User: The target is a DUF1834 domain-containing protein.

Target sequence: MALDLARQPIRTMEPVIIERLRLAFPEKGFTIERIPQTLTLKEFERLSRLTPFIGLAWTGFKPDGDNNRITKGAMLWRLILLFKASNALETRFKGDTRGLGLDAMVDVSMVLMNGAEYPGLGTSHVTLANSVIADGWTDDAIVIAQVDFEFRFTATPATFKLKTLEDFRALGITWITNPPEEEPPPETGLPVTEDTFP

Starting minibinder: MRLRITYDPDGYVLLEIYGDGIHEDLILEKIDEFLKKFAKTDEKILLNIEFYENVTWERGKELLEKIKEIRRKLKIKRKRVLILIRPNN

The two are predicted to dock like this:
């Protein structure tokens, strides 16, 4: 267990972050999912039906110092918070007797993530909480916020030699090299263009 | 500033902009060009705009209204376009 941060830091952090969120956001009332940093339209539509919703995204790693033998620094995480109610806008932020509003979700998320200790793993602290400005589609009832936090850790590498396939298997990683068969994309293709401006 | 256009096989188009608020006029110009390309189609449109500098929440809301005006002038219905703006503060 102590070696999980050295081998699989993101994979180790995700479940403990979710477990901490569940202290205040029970399964009966809230959907919590790992999400990509950038949501597609299809994902956003699906998630908008799962409110109150908390999405957890990994957004990066910021190393401390220059000691290459020790992985030390901050994993960057983002919570995307979605809340929906048919009530007046004030009820969407403040809630009512039937449920929490977006303000409560942000407040609780900040309390949960800021200054949290994860025994044997590290600590987290909030770096930003902000609204996401949104407009469009048919449903004006959804409000969105984000809470960014760092999970600071030090992962001391285990003493082992990676010389054989058996050494590699000790890391607990298996690659999926035969992806599921899928329908080919349409023949018209999807052009992707990228421009950079000064 | 970086701009990316992606076509999703589910029938929508995505414009991503990662930028600095000092380039607001250029951003609006690129959004106008993008929306014009799809004004007469029935594809759904996602505008995803993230700022790393110089866009407060208040400025982001003003930018939203400017983008909505571009959409209206092109006679694109609100239900076809999702606009997301992430200010840097």
């Amino acid at each position: 267990m102590a070696l999980d941060l050295a081998r699989q830091p993101i994979r180790t952090m995700e479940p403990v972050i979710i477990e901490r969120l569940r202290l205040a956001f029970p399964e009966k009332g809230f959907t919590i999912e790992r999400i990509p940093q950038t949501l597609t339209l299809k994902e956003f539509e699906r998630l908008s039906r799962l409110t109150p919703f908390i999405g957890l995204a990994w957004t990066g790693f910021k190393p401390d110092g220059d000691n290459n033998r020790i992985t030390k620094g901050a994993m960057l995480w983002r919570l995307i918070l979605l809340f929906k109610a048919s009530n007046a806008l004030e009820t969407r932020f403040k809630g009512d007797t039937r449920g929490l509003g977006l303000d409560a979700m942000v407040d609780v998320s900040m309390v949960l993530m800021n200054g949290a200790e994860y025994p044997g793993l590290g600590t987290s602290h909030v770096t930003l909480a902000n609204s996401v400005i949104a407009d469009g589609w048919t449903d004006d009832a959804i409000v969105i916020a984000q809470v960014d936090f760092e999970f600071r850790f030090t992962a001391t590498p285990a003493t082992f030699k990676l010389k054989t396939l058996e050494d590699f298997r000790a890391l607990g990683i298996t690659w999926i090299t035969n992806p599921p068969e899928e329908e080919p994309p349409p023949e018209t293709g999807l052009p992707v263009t990228e421009d950079t401006f000064p | 500033m970086r701009l990316r256009i992606t076509y999703d096989p589910d029938g929508y188009v995505l414009l991503e902009i990662y930028g600095d608020g000092i380039h607001e006029d250029l951003i609006l110009e690129k959004i106008d060009e993008f929306l014009k390309k799809f004004a007469k189609t029935d594809e759904k449109i996602l505008l995803n705009i993230e700022f790393y500098e110089n866009v407060t929440w208040e400025r982001g809301k003003e930018l939203l209204e400017k983008i909505k005006e571009i959409r209206r002038k092109l006679k694109i219905k609100r239900k076809r376009v999702l606009i997301l703006i992430r200010p840097n503060n």

Advisor: Every structure and outcome here is a model's prediction, plausible but unverified by experiment.

User: With K to R at position 44 and W to Y at position 57, is binding tightened or loosened?

Advisor: Tightened, the predictions suggest, so this becomes the working design. On binder strand 3, R44 keeps contact with target L41 and a salt bridge to E45, but leaves W137. On helix 2, Y57 meets target S131 and I133, as tryptophan does. Elsewhere, binder E16 gains a hydrogen bond to target T38, and binder E50 a salt bridge to target R78. Neither replacement can take sole credit.

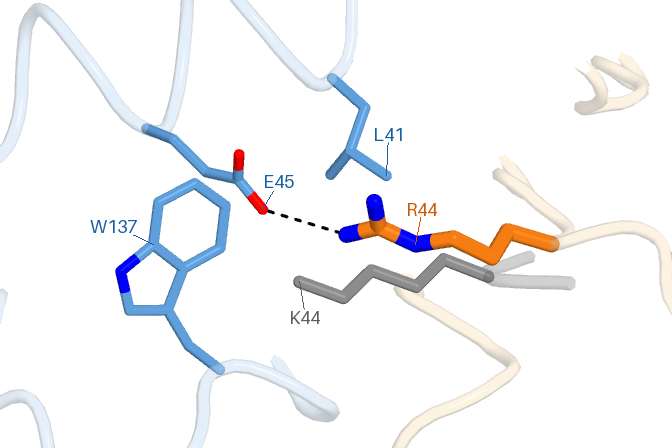
K to R at position 44, with the old side chain gray, the new orange, and target L41, E45 and W137 blue. Dashes in these pictures mark polar contacts in a single prediction; the text counts only contacts that most of the models share.

User: Tag the variant with V to N at position 81 and I to F at position 85: better, worse or tie.

Advisor: Worse, as modelled. On strand 4, position 81 stays peripheral, while F85 keeps the backbone hydrogen bond to target I133 and adds packing there. Binder Y57 and K61 lose I133, so the ring may displace helix 2.

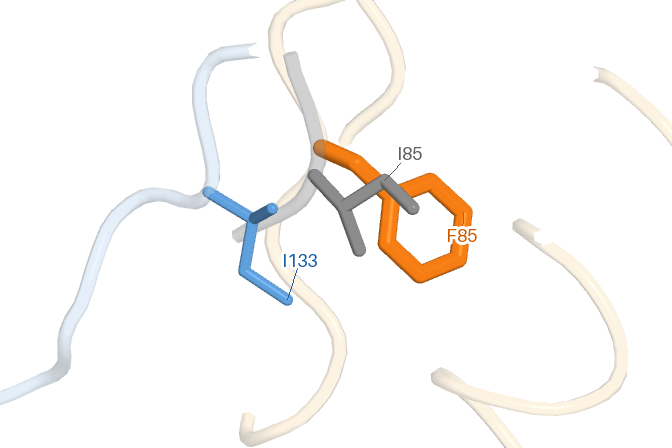
I to F at position 85, beside target I133.

User: Could Y to M at position 57 and L to M at position 84 cost the binder some grip?

Advisor: No, the predicted grip stays about the same, and neither is kept. M57 preserves tyrosine's contacts. On strand 4, M84 retains target V132 but loses F44 and A134, apparently at little net cost.

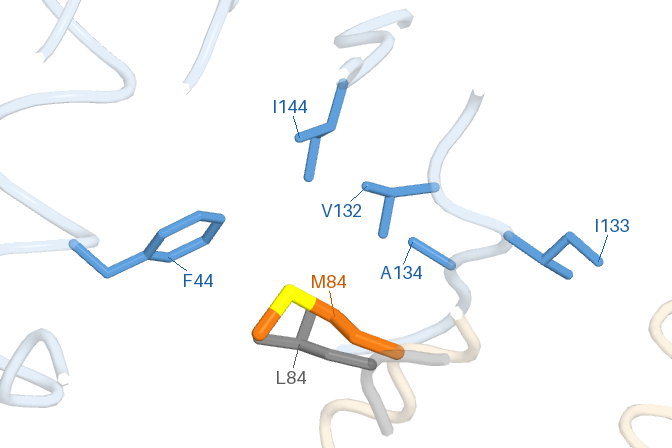
L to M at position 84, near target F44, V132 and A134.

User: Does the binder bind better with L to I at position 82 and I to L at position 83?

Advisor: No, computed binding is about the same, so the working design stands. Both strand 4 residues remain hydrophobic. I82 keeps target L41 and W137 but loses G136, while L83 adds packing to its backbone bond with target D135.

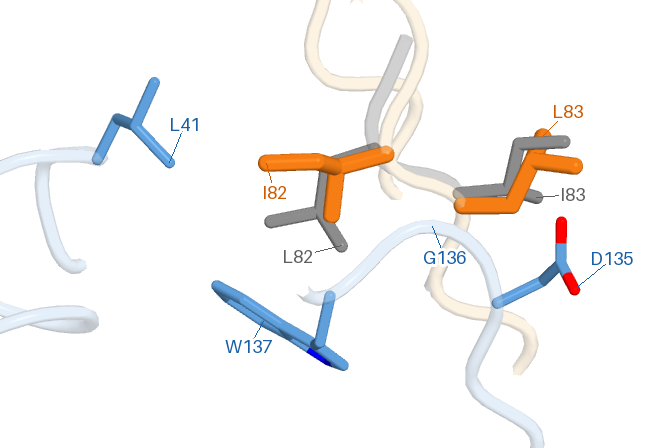
L to I at position 82 and I to L at position 83, with target L41, D135, G136 and W137.

User: Sort E to N at position 16 with L to F at position 64: stronger binder, weaker binder or no change.

Advisor: A far weaker binder is predicted, with no reliable bound structure. In the working design, strand 2's E16 bonds to target T38, and helix 2's L64 rests against target I133 and D135. Asparagine may fall short, or phenylalanine may overcrowd the site.

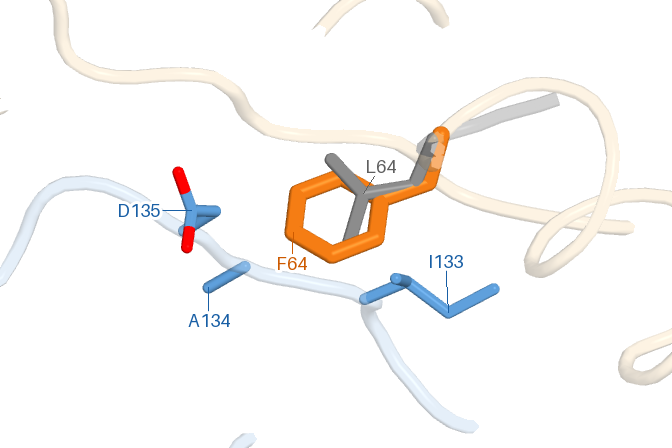
L to F at position 64, overlaid on the earlier pose by target I133, A134 and D135.

User: With E to D at position 50 and L to R at position 64, is binding tightened or loosened?

Advisor: Loosened, going by the prediction. On strand 3, D50 loses the salt bridge to target R78, perhaps because aspartate is shorter. R64 keeps leucine's contacts but brings charge beside the target's hydrophobic I133.

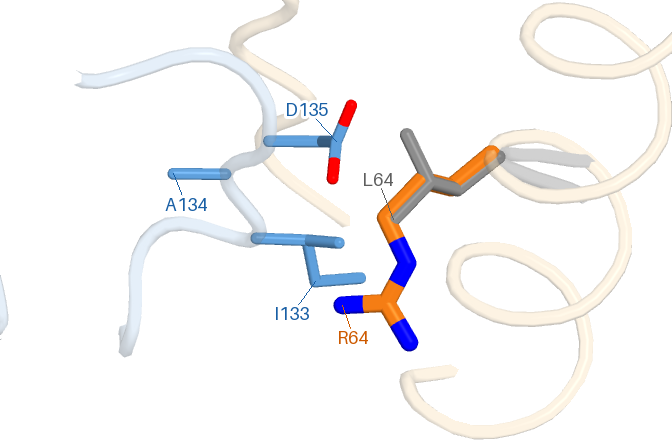
L to R at position 64, near target I133, A134 and D135.

User: Better, worse or tie for L to G at position 84 and I to L at position 85?

Advisor: Far worse in the model, which cannot place the binder confidently. Glycine removes the side chain that touches target F44, V132 and A134, and may loosen strand 4. Leucine also favors strands less than isoleucine, possibly disturbing the backbone pairing with target I133.

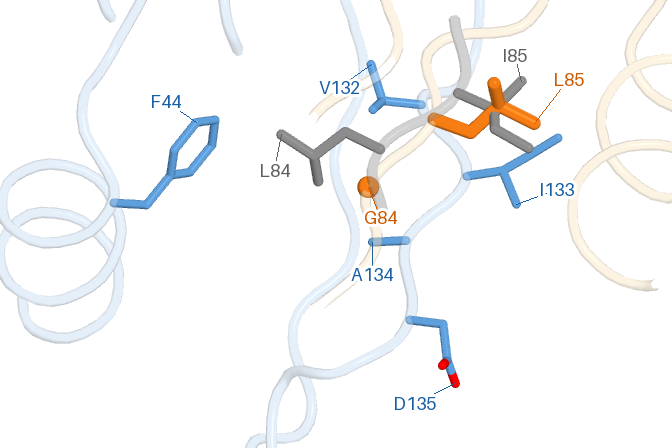
L to G at position 84 and I to L at position 85, overlaid on the earlier pose by target F44, V132, I133 and A134.

User: Could E to R at position 50 and P to A at position 87 cost some grip?

Advisor: Yes, the predicted grip loosens. Reversing the charge at 50 removes the salt bridge to target R78. In the loop after strand 4, A87 still touches target I133 but lacks proline's backbone hydrogen bond to N130. New contacts with target W137 apparently fail to compensate.

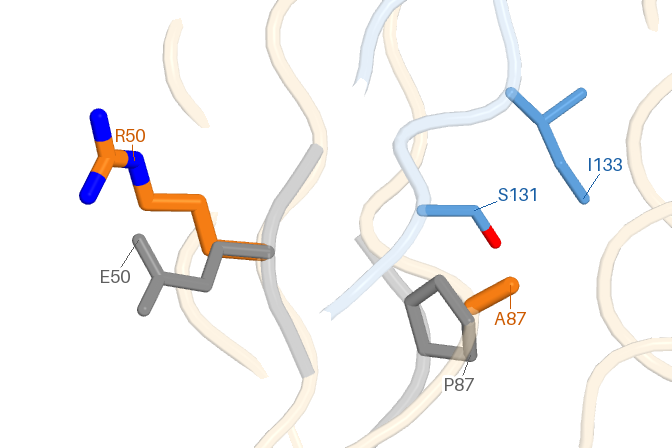
P to A at position 87 and E to R at position 50, with target S131 and I133.

User: Is binding better with G to W at position 60 and P to I at position 87?

Advisor: No, it is predicted to be far worse, without a dependable pose. Helix 2's G60 only grazes target I133, and there may be no room for tryptophan. Losing proline could also reshape the loop that meets target N130.

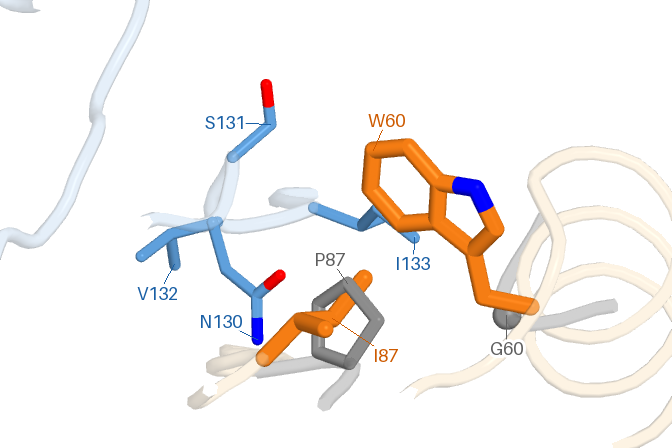
P to I at position 87 and G to W at position 60, overlaid on the earlier pose by target N130 through I133.

User: Stronger, weaker or unchanged: where does I to K at position 83 with N to L at position 88 belong?

Advisor: Weaker, as computed, and its placement is uncertain. Binder I83 pairs with the backbone of target D135, whereas loop residue N88 hardly reaches the target. Lysine may unsettle the pairing strand, though neither replacement is isolated.

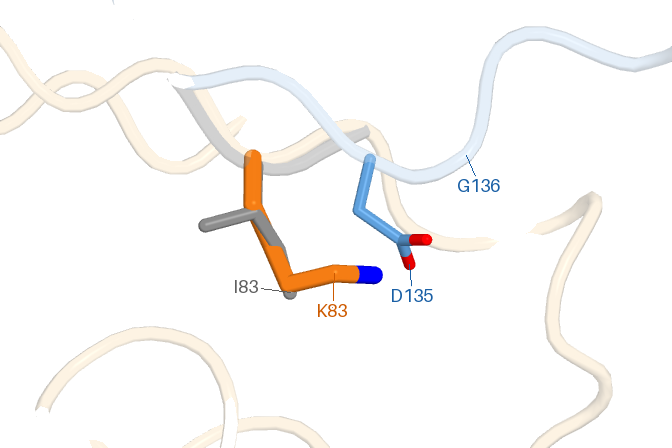
I to K at position 83, overlaid on the earlier pose by target D135 and G136.

User: With R to D at position 78 and I to F at position 85, does binding tighten or loosen?

Advisor: It is expected to loosen greatly, and no trustworthy complex emerges. The binder's own R78, in a loop, forms a salt bridge with target D135, which aspartate would probably repel. Bulky F85 may add strain beside target I133.

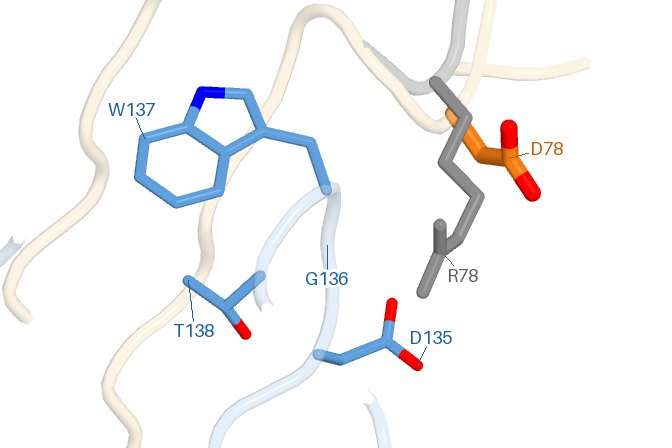
R to D at binder position 78, near target D135, G136 and W137.

User: Tag R to H at position 44 with I to Y at position 85 as better, worse or tie.

Advisor: Far worse, by prediction, with the bound arrangement unresolved. Histidine is shorter than arginine and mostly neutral, so it probably forfeits the salt bridge to target E45. Tyrosine again puts a ring where strand 4 pairs with target I133.

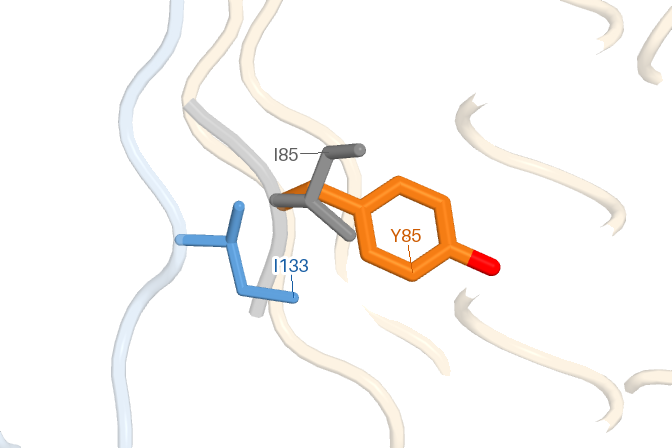
I to Y at position 85, beside target I133.

User: Could E to K at position 50 and N to L at position 89 weaken the binder's hold?

Advisor: Yes, the modelled hold weakens. K50 loses the salt bridge to target R78, and binder E16 loses its bond to target T38. Terminal position 89 only brushes target N130 either way, making the charge reversal the likelier cause.

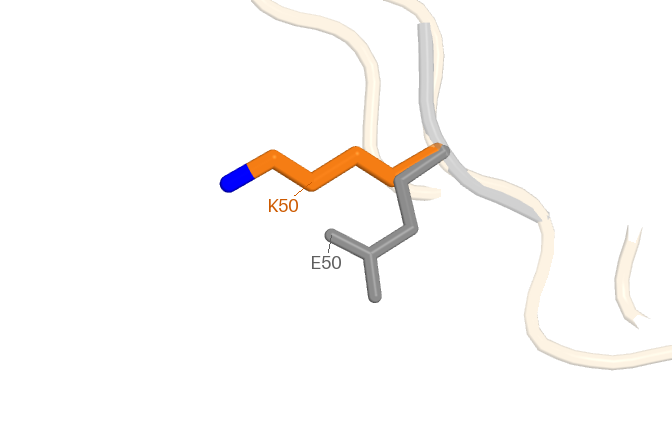
E to K at position 50, with no target residue close enough to draw.

User: Does the binder do better with D to E at position 8 and P to N at position 87?

Advisor: No, predicted binding is worse. Position 8, on strand 1, remains marginal near target T40. N87 gives up proline's hydrogen bond to target N130 and its packing against I133, suggesting that proline's rigidity helps position this loop.

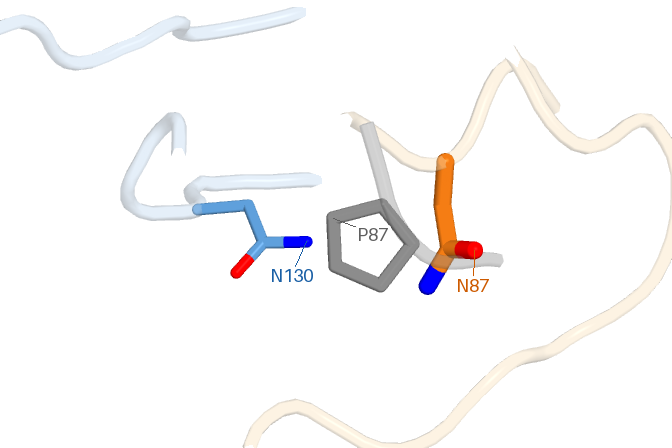
P to N at position 87, near target N130.

User: Sort E to L at position 50 with K to G at position 68 into stronger, weaker or no change.

Advisor: Much weaker, according to the model, which finds no convincing pose. The replacements remove the charges that pair with target R78 and D135, respectively. Glycine may also destabilize helix 2.

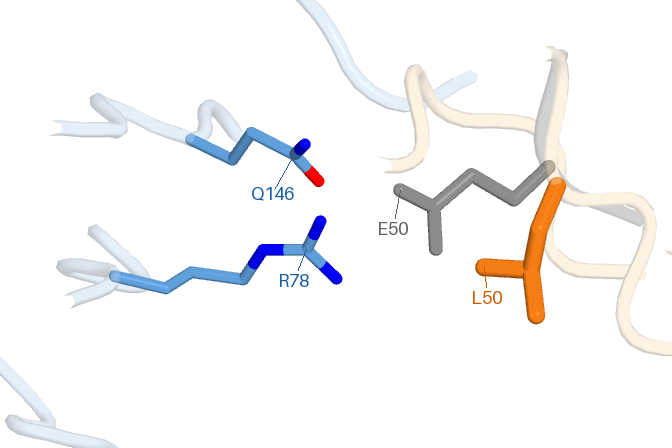
E to L at position 50, overlaid on the earlier pose by target R78 and Q146.

User: With R to V at position 78 and N to Q at position 88, is binding tightened or loosened?

Advisor: Loosened, by the look of the prediction. V78 loses arginine's salt bridge to target D135 and its close contact with G136, while Q88 stays peripheral. Binder R71 picks up a bridge to D135, seemingly without making up the loss.

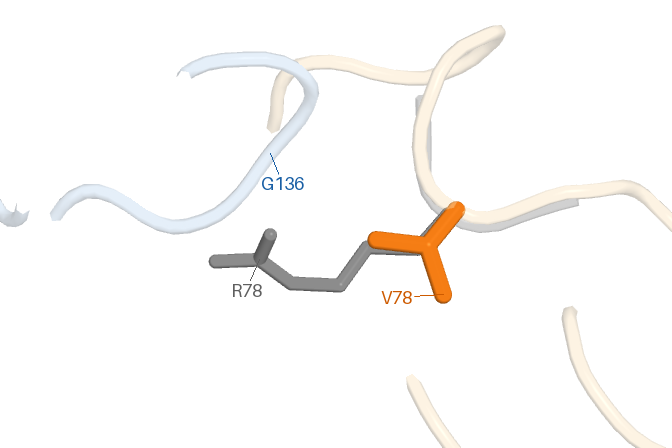
R to V at binder position 78, beside target G136.

User: Which tag fits E to K at position 50 with Y to F at position 57: better, worse or tie?

Advisor: Worse, as predicted. F57 keeps tyrosine's contacts with target S131 and I133, but K50 puts positive charge near target R78, probably turning attraction into repulsion. Binder K68 also loses its bridge to target D135.

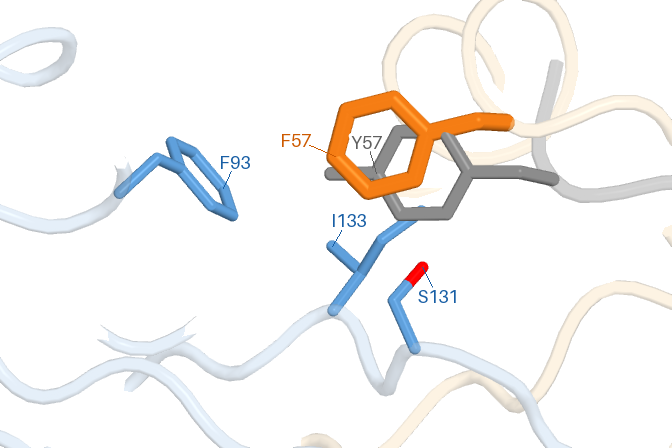
Y to F at position 57, with target F93, S131 and I133.

User: Could Y to E at position 12 and R to F at position 86 cost the binder some grip?

Advisor: No, the predicted grip tightens greatly, and both join the working design. On strand 2, Y12 only skims target T40 and L41, whereas E12 lies against L41 and K42 and hydrogen-bonds to the K42 backbone. On strand 4, F86 gives up arginine's hydrogen bond to target Q146, keeps V132 and gains I80. It also removes a positive charge beside target R78. Relieved repulsion, hydrophobic packing and the new bond plausibly all help, but their shares cannot be separated.

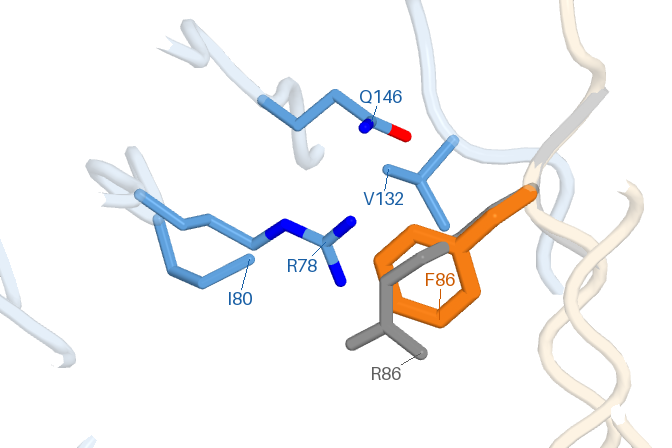
R to F at position 86, among target R78, I80, V132 and Q146.

User: Which variant ranks highest, and what does this target want from a binder?

Advisor: That last variant leads, with far better predicted binding than the start. It carries Y to E at position 12, K to R at position 44, W to Y at position 57 and R to F at position 86.

Final sequence: MRLRITYDPDGEVLLEIYGDGIHEDLILEKIDEFLKKFAKTDERILLNIEFYENVTYERGKELLEKIKEIRRKLKIKRKRVLILIFPNN

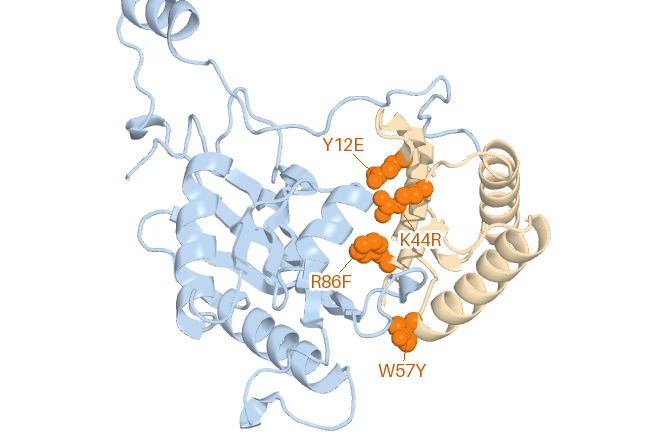
The final complex, with the target pale blue, the binder pale orange and the replaced side chains as orange spheres.

The predictions favor a hydrophobic strand 4, with binder I83 and I85 pairing with the backbone of target D135 and I133. Binder L82, L84 and F86 cover the target's nonpolar surface, including F44, I80, V132 and W137, while Y57 and L64 flank target I133 and P87 bonds to target N130.

Around that core, they favor complementary charges: binder E50 facing target R78, R44 facing target E45, and binder K68 and R78 facing target D135. Glutamates at 12 and 16 supply hydrogen bonds.

Similar hydrophobic side chains appear tolerated at 57 and 82 through 84. Because replacements come in pairs, individual blame is inferred, but the predictions argue against rings at 85, glycine at 68 or 84, extra bulk at 60 or 64, losing proline at 87, breaking those salt bridges, and placing positive charge near target R78.